User: The target is an XRE family transcriptional regulator from Zooshikellaceae.

Target sequence: MSELWERIRAARASASLTQEEMAEKLGVARPTIGVWETPDPSKRSKPREKMLRRIAEVTGAPYKWLVSDNSEIDPEFILQNPDLQSKNLEHRLKTQRQSNRKDLERALLELHTMVIEDTISYDDAEVIIALVSAIKGRVHKQ

Starting minibinder: SEEHRRILESAWEETKGEVLKRGDNYGALVEAKARGEPVDSIDEEKALVAFQQALLVFLNILITRLKAANQ

The predicted pose of the binder on its target:
């Protein structure tokens, strides 16, 4: 059994959207998403019906599921919906690719910092660079 | 140093199987696309994400061990 704030969070998460990304798609400020999804009832507010329909459109969640009181359907069941699965898969892959790119950039920056701070030798850094270049050469052929 | 080189070689040997396999899988899709063959965009994204993950495993192991060796 789930409450509306849990279903809003589940719908957003299933679409692989951050609160900021969802706010942009809806045309609201990010803190507005926060008060919709907070577990704290003293700080929580409920979106109006027109906004709930837009949330369903943006996330791909079925509107009737999103607004049903005392939903017998587990929020995780939304992941088994065929139409939502396809939309969620595309969003999840794009989000994961962006996250992985940022993590790779951070890891490479950290290795570079180690070279600058002289905590690894220049020769060892050259081996790492050559290895990365060889890997890129195998996959980057345009 | 010899310790750092040993750490690099060990980290690569532990992870190279997945890095090379996933790199070859992704590279094959990129080459097929370059030849004008139809490639499902979802399959291409999955292969890229999988390859990135293998690279991250290697780099994270390497960085963690290098930091530990410097302490």
């Amino acid at each position: 059994m789930s409450e509306l704030w849990e279903r809003i969070r589940a719908a957003r998460a299933s679409a692989s959207l951050t609160q900021e990304e969802m706010a942009e798609k809806l045309g609201v400020a990010r803190p507005t998403i926060g008060v919709w999804e907070t577990p704290d009832p003293s700080k929580r507010s409920k979106p109006r019906e027109k906004m709930l329909r837009r949330i369903a459109e943006v996330t791909g969640a079925p509107y009737k599921w999103l607004v049903s009181d005392n939903s017998e359907i587990d929020p995780e069941f939304i992941l088994q919906n065929p139409d939502l699965q396809s939309k969620n898969l595309e969003h999840r892959l794009k989000t994961q690719r962006q996250s992985n790119r940022k993590d790779l950039e951070r890891a490479l920056l950290e290795l570079h910092t180690m070279v600058i701070e002289d905590t690894i030798s220049y020769d060892d850094a050259e081996v790492i660079i050559a290895l990365v270049s060889a890997i890129k050469g195998r996959v980057h052929k345009q | 140093s010899e310790e750092h080189r040993r750490i690099l070689e060990s980290a690569w040997e532990e992870t190279k199987g997945e890095v090379l396999k996933r790199g070859d899988n992704y590279g094959a899709l990129v080459e097929a696309k370059a030849r004008g063959e139809p490639v499902d965009s979802i399959d291409e994204e999955k292969a890229l994400v999988a390859f990135q993950q293998a690279l991250l495993v290697f780099l994270n192991i390497l960085i963690t061990r290098l930091k530990a060796a410097n302490q």

All structures and outcomes here are computed predictions, plausible but unmeasured.

The first step changes the binder's G to A at position 23 and L to Y at position 48. Gain, loss or neutral?

Advisor: A predicted gain, so both substitutions carry forward. In helix 1, A23 reaches target R138, where glycine made no steady contact. In helix 2, Y48 lies against target R97, as leucine did. Binder L20 and D24 also gain contacts, so the added methyl may help seat helix 1, though neither substitution is tested alone.

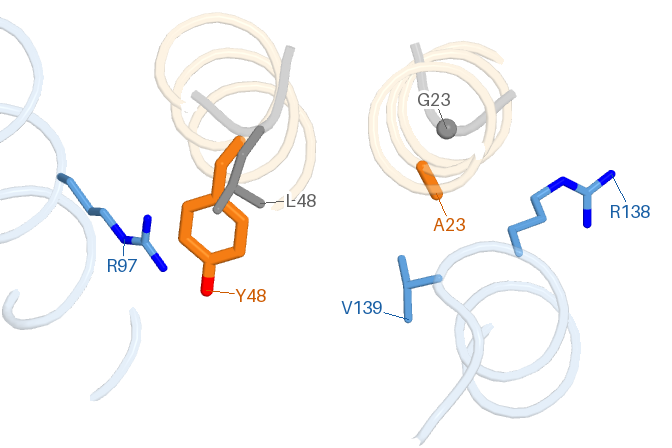
G to A at position 23 and L to Y at position 48, with old side chains gray, new ones orange and target R97, R138 and V139 blue. Each close-up shows one of several predicted models, with close polar atoms joined by dashes; the discussion ignores those that don't recur across predictions.

User: Does A to G at position 23, with Q to N at position 53, strengthen binding over the best design so far?

Advisor: No, predicted binding weakens. N53 hydrogen-bonds to target N100, which glutamine only grazed, but G23 gives up target R138 and binder L20 loses its packing. Those losses may outweigh the new bond.

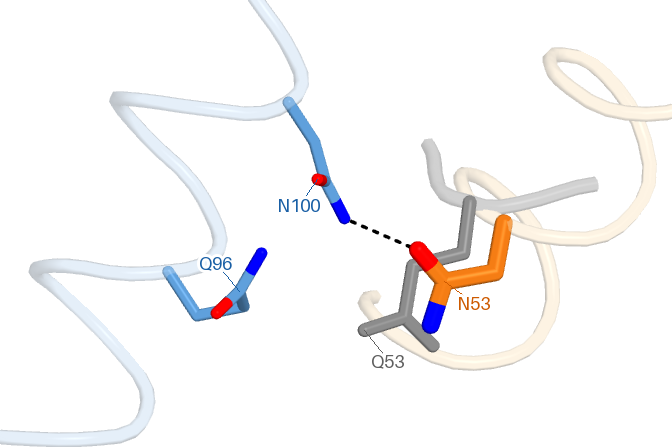
Q to N at position 53, beside target Q96 and N100.

User: How would the best design so far fare with L to A at position 55?

Advisor: Likely worse. L55 in helix 2 rests on target L104, which alanine hardly reaches. The shorter side chain probably leaves a hydrophobic gap.

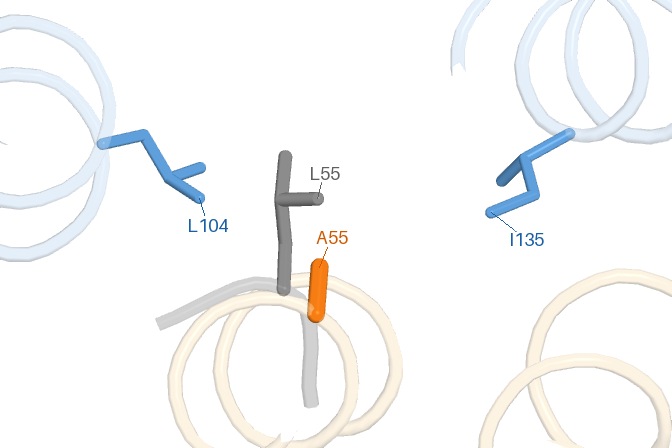
L to A at position 55, beside target L104 and I135.

User: How would you label Q to L at position 53 with I to Q at position 63?

Advisor: A large predicted loss, with no reliable pose. Q53 only skims the target, whereas I63 sits against target A107 and E110. A polar amide may suit that packing poorly, but either substitution could be responsible.

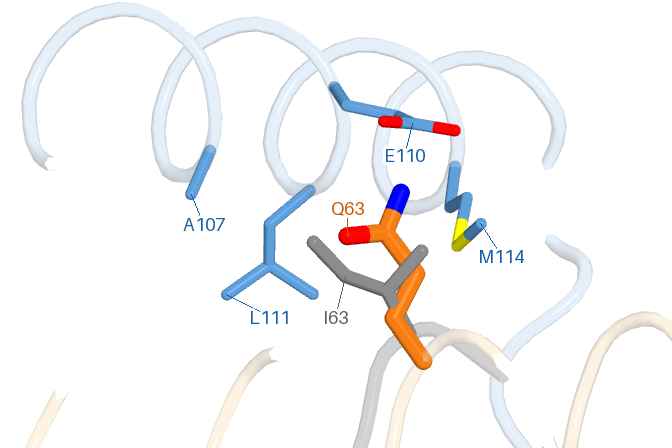
I to Q at position 63, overlaid on the earlier pose beside target A107, E110, L111 and M114.

User: Does F to L at position 51 tighten the hold?

Advisor: No, the hold is predicted to loosen. F51 in helix 2 covers target I135, while leucine only brushes target V139. The ring's reach appears to matter, beyond being hydrophobic.

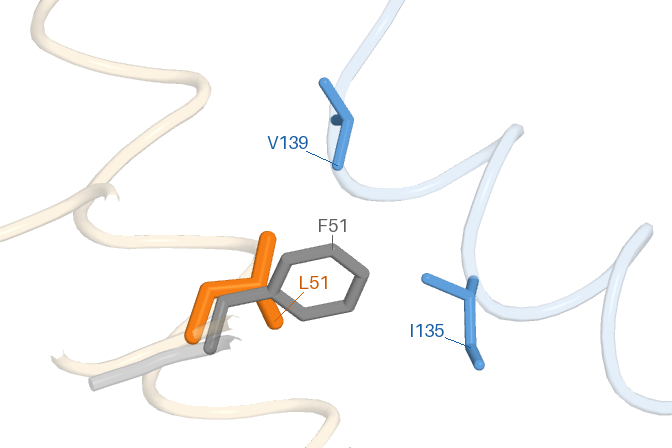
F to L at position 51, beside target I135 and V139.

User: Were the binder to carry L to D at position 20 and Y to L at position 48, how would it compare?

Advisor: Likely below the best design so far. D20 trades packing against target L131, A134 and R138 for a salt bridge to R138, which binder A23 and D24 stop packing against. L48 still meets target R97. Lost hydrophobic contact is a plausible cause, though the substitutions are not separated.

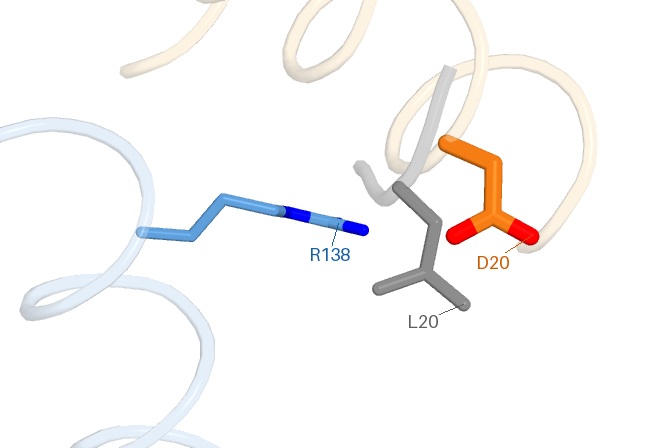
L to D at position 20 beside target R138, with the old binder overlaid on the new pose.

User: Is G to W at position 27 a gain, a loss or neutral?

Advisor: A large predicted loss, leaving no dependable pose. G27 in helix 1 lies just within reach of target R138 and V139, probably with no room for an indole ring.

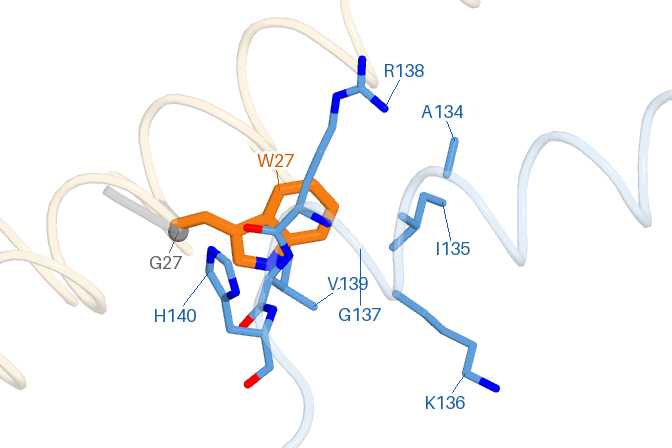
G to W at position 27, overlaid on the earlier pose beside target I135, R138 and V139.

User: Does D to H at position 24 strengthen binding?

Advisor: No, predicted binding is far weaker. D24 in helix 1 forms a salt bridge with target R138. Histidine lacks the negative charge and makes no lasting contact, and the pose shifts.

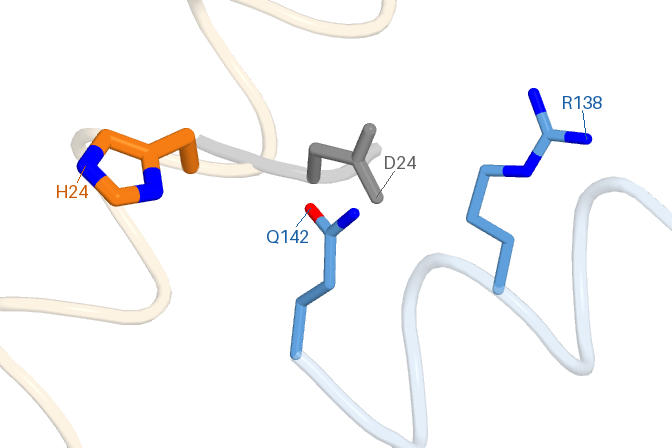
D to H at position 24, beside target R138 and Q142.

User: How would D to Q at position 24 fare?

Advisor: Likely worse than the best design so far. Glutamine also loses target R138 despite being able to hydrogen-bond. Together with histidine, this suggests that aspartate's charge matters.

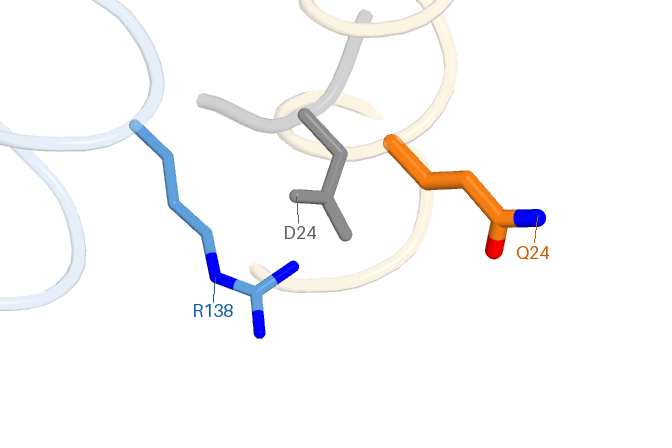
D to Q at position 24, beside target R138.

User: What label fits L to V at position 62?

Advisor: A predicted gain, and it carries forward. In helix 2, valine only grazes target I128, which leucine packed against. Meanwhile binder S1, H4 and L8 engage target D124, I120 and I128 respectively, while binder L20 and A23 lose contacts. The smaller side chain may let the start of helix 1 settle closer.

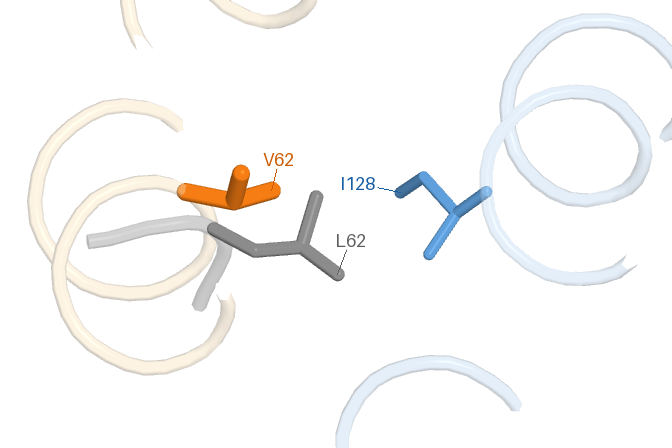
L to V at position 62 beside target I128, with the old binder overlaid on the new pose.

User: Does L to M at position 8, with Y to N at position 26, improve the hold?

Advisor: Yes, predicted binding strengthens, and both substitutions stay. These helix 1 positions keep their target partners: D124 and I128 for M8, V139 for N26. Binder Y48 now reaches target V139, and binder V62 closes on target I128. Repacking may help, but the contacts single out neither substitution.

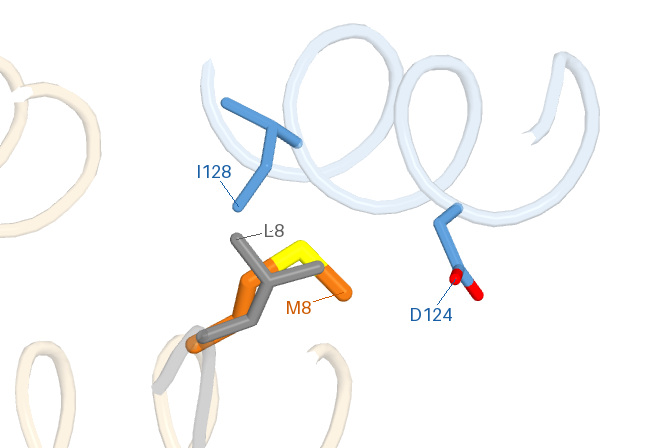
L to M at position 8, beside target D124 and I128.

User: How would the binder fare with M to Y at position 8 and Q to K at position 52?

Advisor: Likely far worse than the best design so far, with no credible pose. Q52 in helix 2 hydrogen-bonds to target N100 and the backbone of target R97. Lysine would bring positive charge beside that arginine, while tyrosine may crowd target D124 and I128. Either could be the cause.

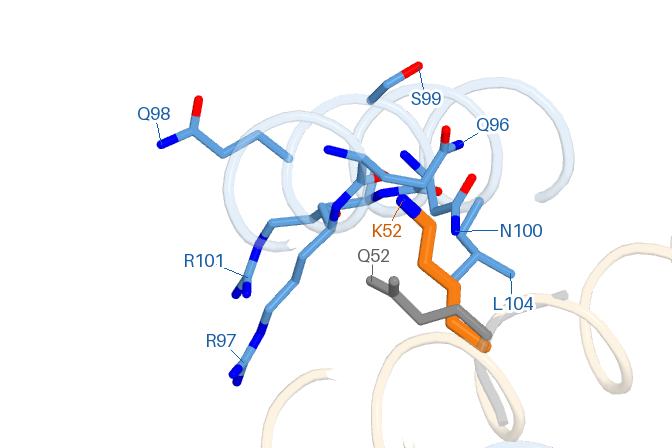
Q to K at position 52, overlaid on the earlier pose beside target R97, N100, R101 and L104.

User: Gain, loss or neutral for H to Y at position 4 with L to F at position 66?

Advisor: A predicted loss. Y4 keeps target I120 and adds a hydrogen bond to the backbone of target T119. F66 extends beyond target M114 and I120 to L111 and I128. However, binder N70 loses its own bond to that backbone, and binder V62 leaves target I128. The larger rings may displace their neighbours.

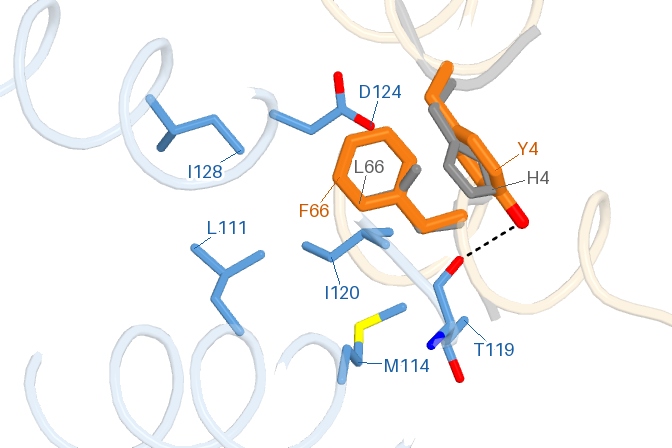
H to Y at position 4 and L to F at position 66, beside target L111, M114, T119, I120 and I128.

User: Does S to D at position 1, with L to Y at position 20, strengthen binding?

Advisor: No, it is predicted to weaken greatly. Y20 keeps target R138 and adds L131, but D1 loses the backbone hydrogen bond to target D124, and binder R5 loses its salt bridge there. Repulsion between the aspartates is possible, though tyrosine may also unsettle helix 1.

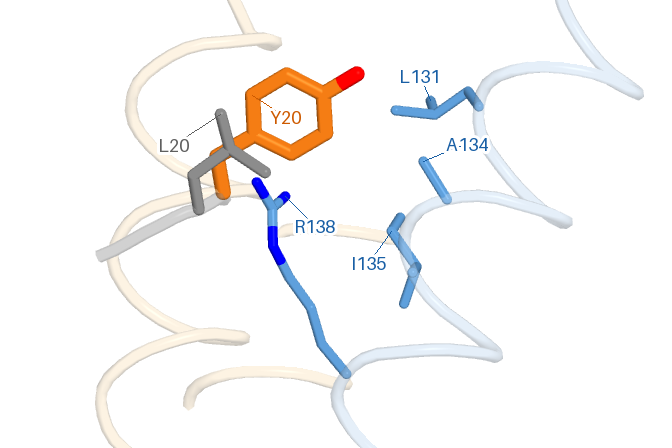
L to Y at position 20, beside target L131, A134, I135 and R138.

User: How would Y to N at position 48 with N to D at position 70 compare with the best design so far?

Advisor: Likely worse. N48 retains target R97 but loses V139. D70 still touches target T119 but no longer hydrogen-bonds to its backbone, perhaps because aspartate lacks the amide donor. Both losses could contribute.

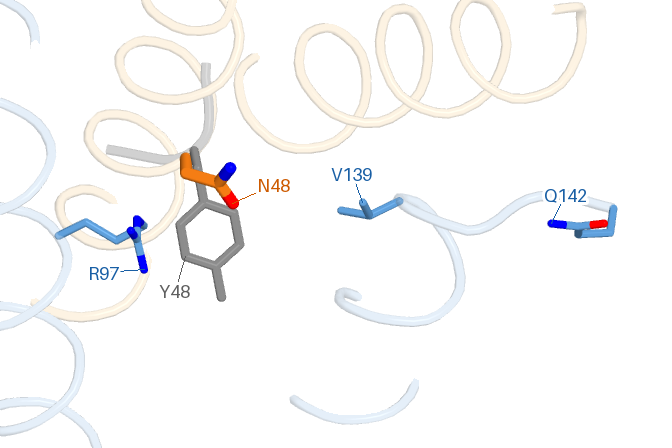
Y to N at position 48, beside target R97, V139 and Q142.

User: How would you label Q to F at position 52?

Advisor: A large predicted loss, with no trustworthy pose. Phenylalanine is bulkier and cannot make glutamine's hydrogen bonds to target R97 and N100, suggesting that this site needs a well-fitted polar group.

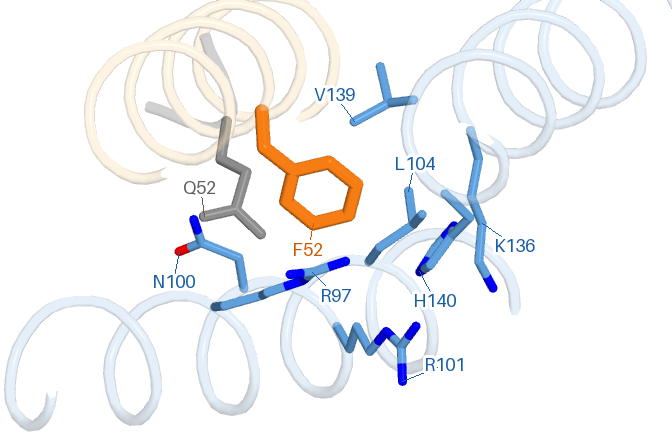
Q to F at position 52, overlaid on the earlier pose beside target R97, N100, L104 and V139.

User: Does P to L at position 38, with Q to S at position 52, strengthen the hold?

Advisor: No, predicted binding is far weaker. Position 38, in a loop, makes no steady target contact either way. S52 still hydrogen-bonds to target N100 but loses R97 and L104. Serine is probably too short, although removing proline could also alter the loop.

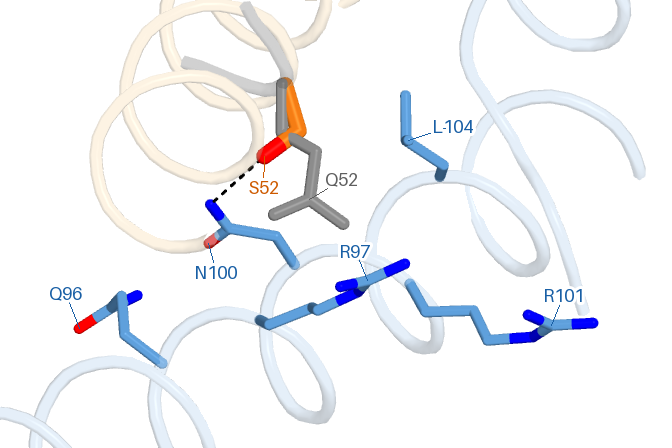
Q to S at position 52, beside target R97, N100 and L104.

User: Which design is best overall?

Advisor: The one carrying M8, A23, N26, Y48 and V62. It is predicted to bind far better than the start, with a confidently modelled interface.

Its sequence: SEEHRRIMESAWEETKGEVLKRADNNGALVEAKARGEPVDSIDEEKAYVAFQQALLVFLNIVITRLKAANQ

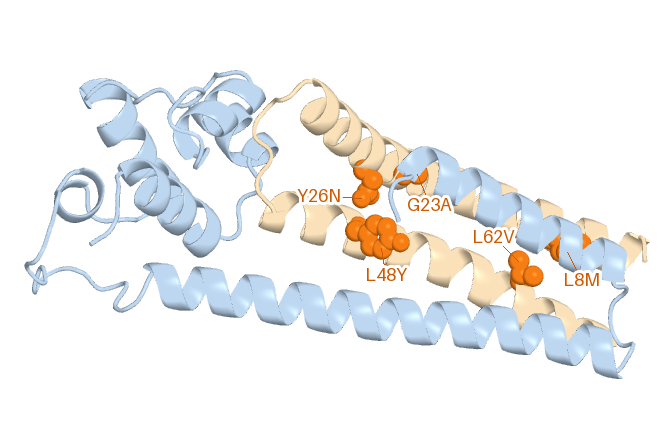
The final complex, with the target pale blue, the binder pale orange and changed side chains as orange spheres.

User: What does this target want from a binder?

Advisor: The predictions favor a hydrophobic face with precisely placed polar anchors. Binder F51 supplies a ring for target I135 and V139, and binder L55 a full-sized aliphatic side chain for target L104. Binder M8, W12, I63 and L66 extend that face, while position 62 does better with valine than leucine.

Among the anchors, they favor glutamine at binder position 52 for target R97 and N100, and aspartate at 24 for target R138. Binder S1 and R5 hold target D124, and binder N70 holds target T119. Alanine at 23 and tyrosine at 48 are favored as a pair.

They argue against bulk at binder position 27, shrinking 51 or 55, removing the charge at 24 and replacing Q52. Paired substitutions also caution against larger rings at 4 and 66 and polar side chains at 20 and 63: a new contact may cost others nearby.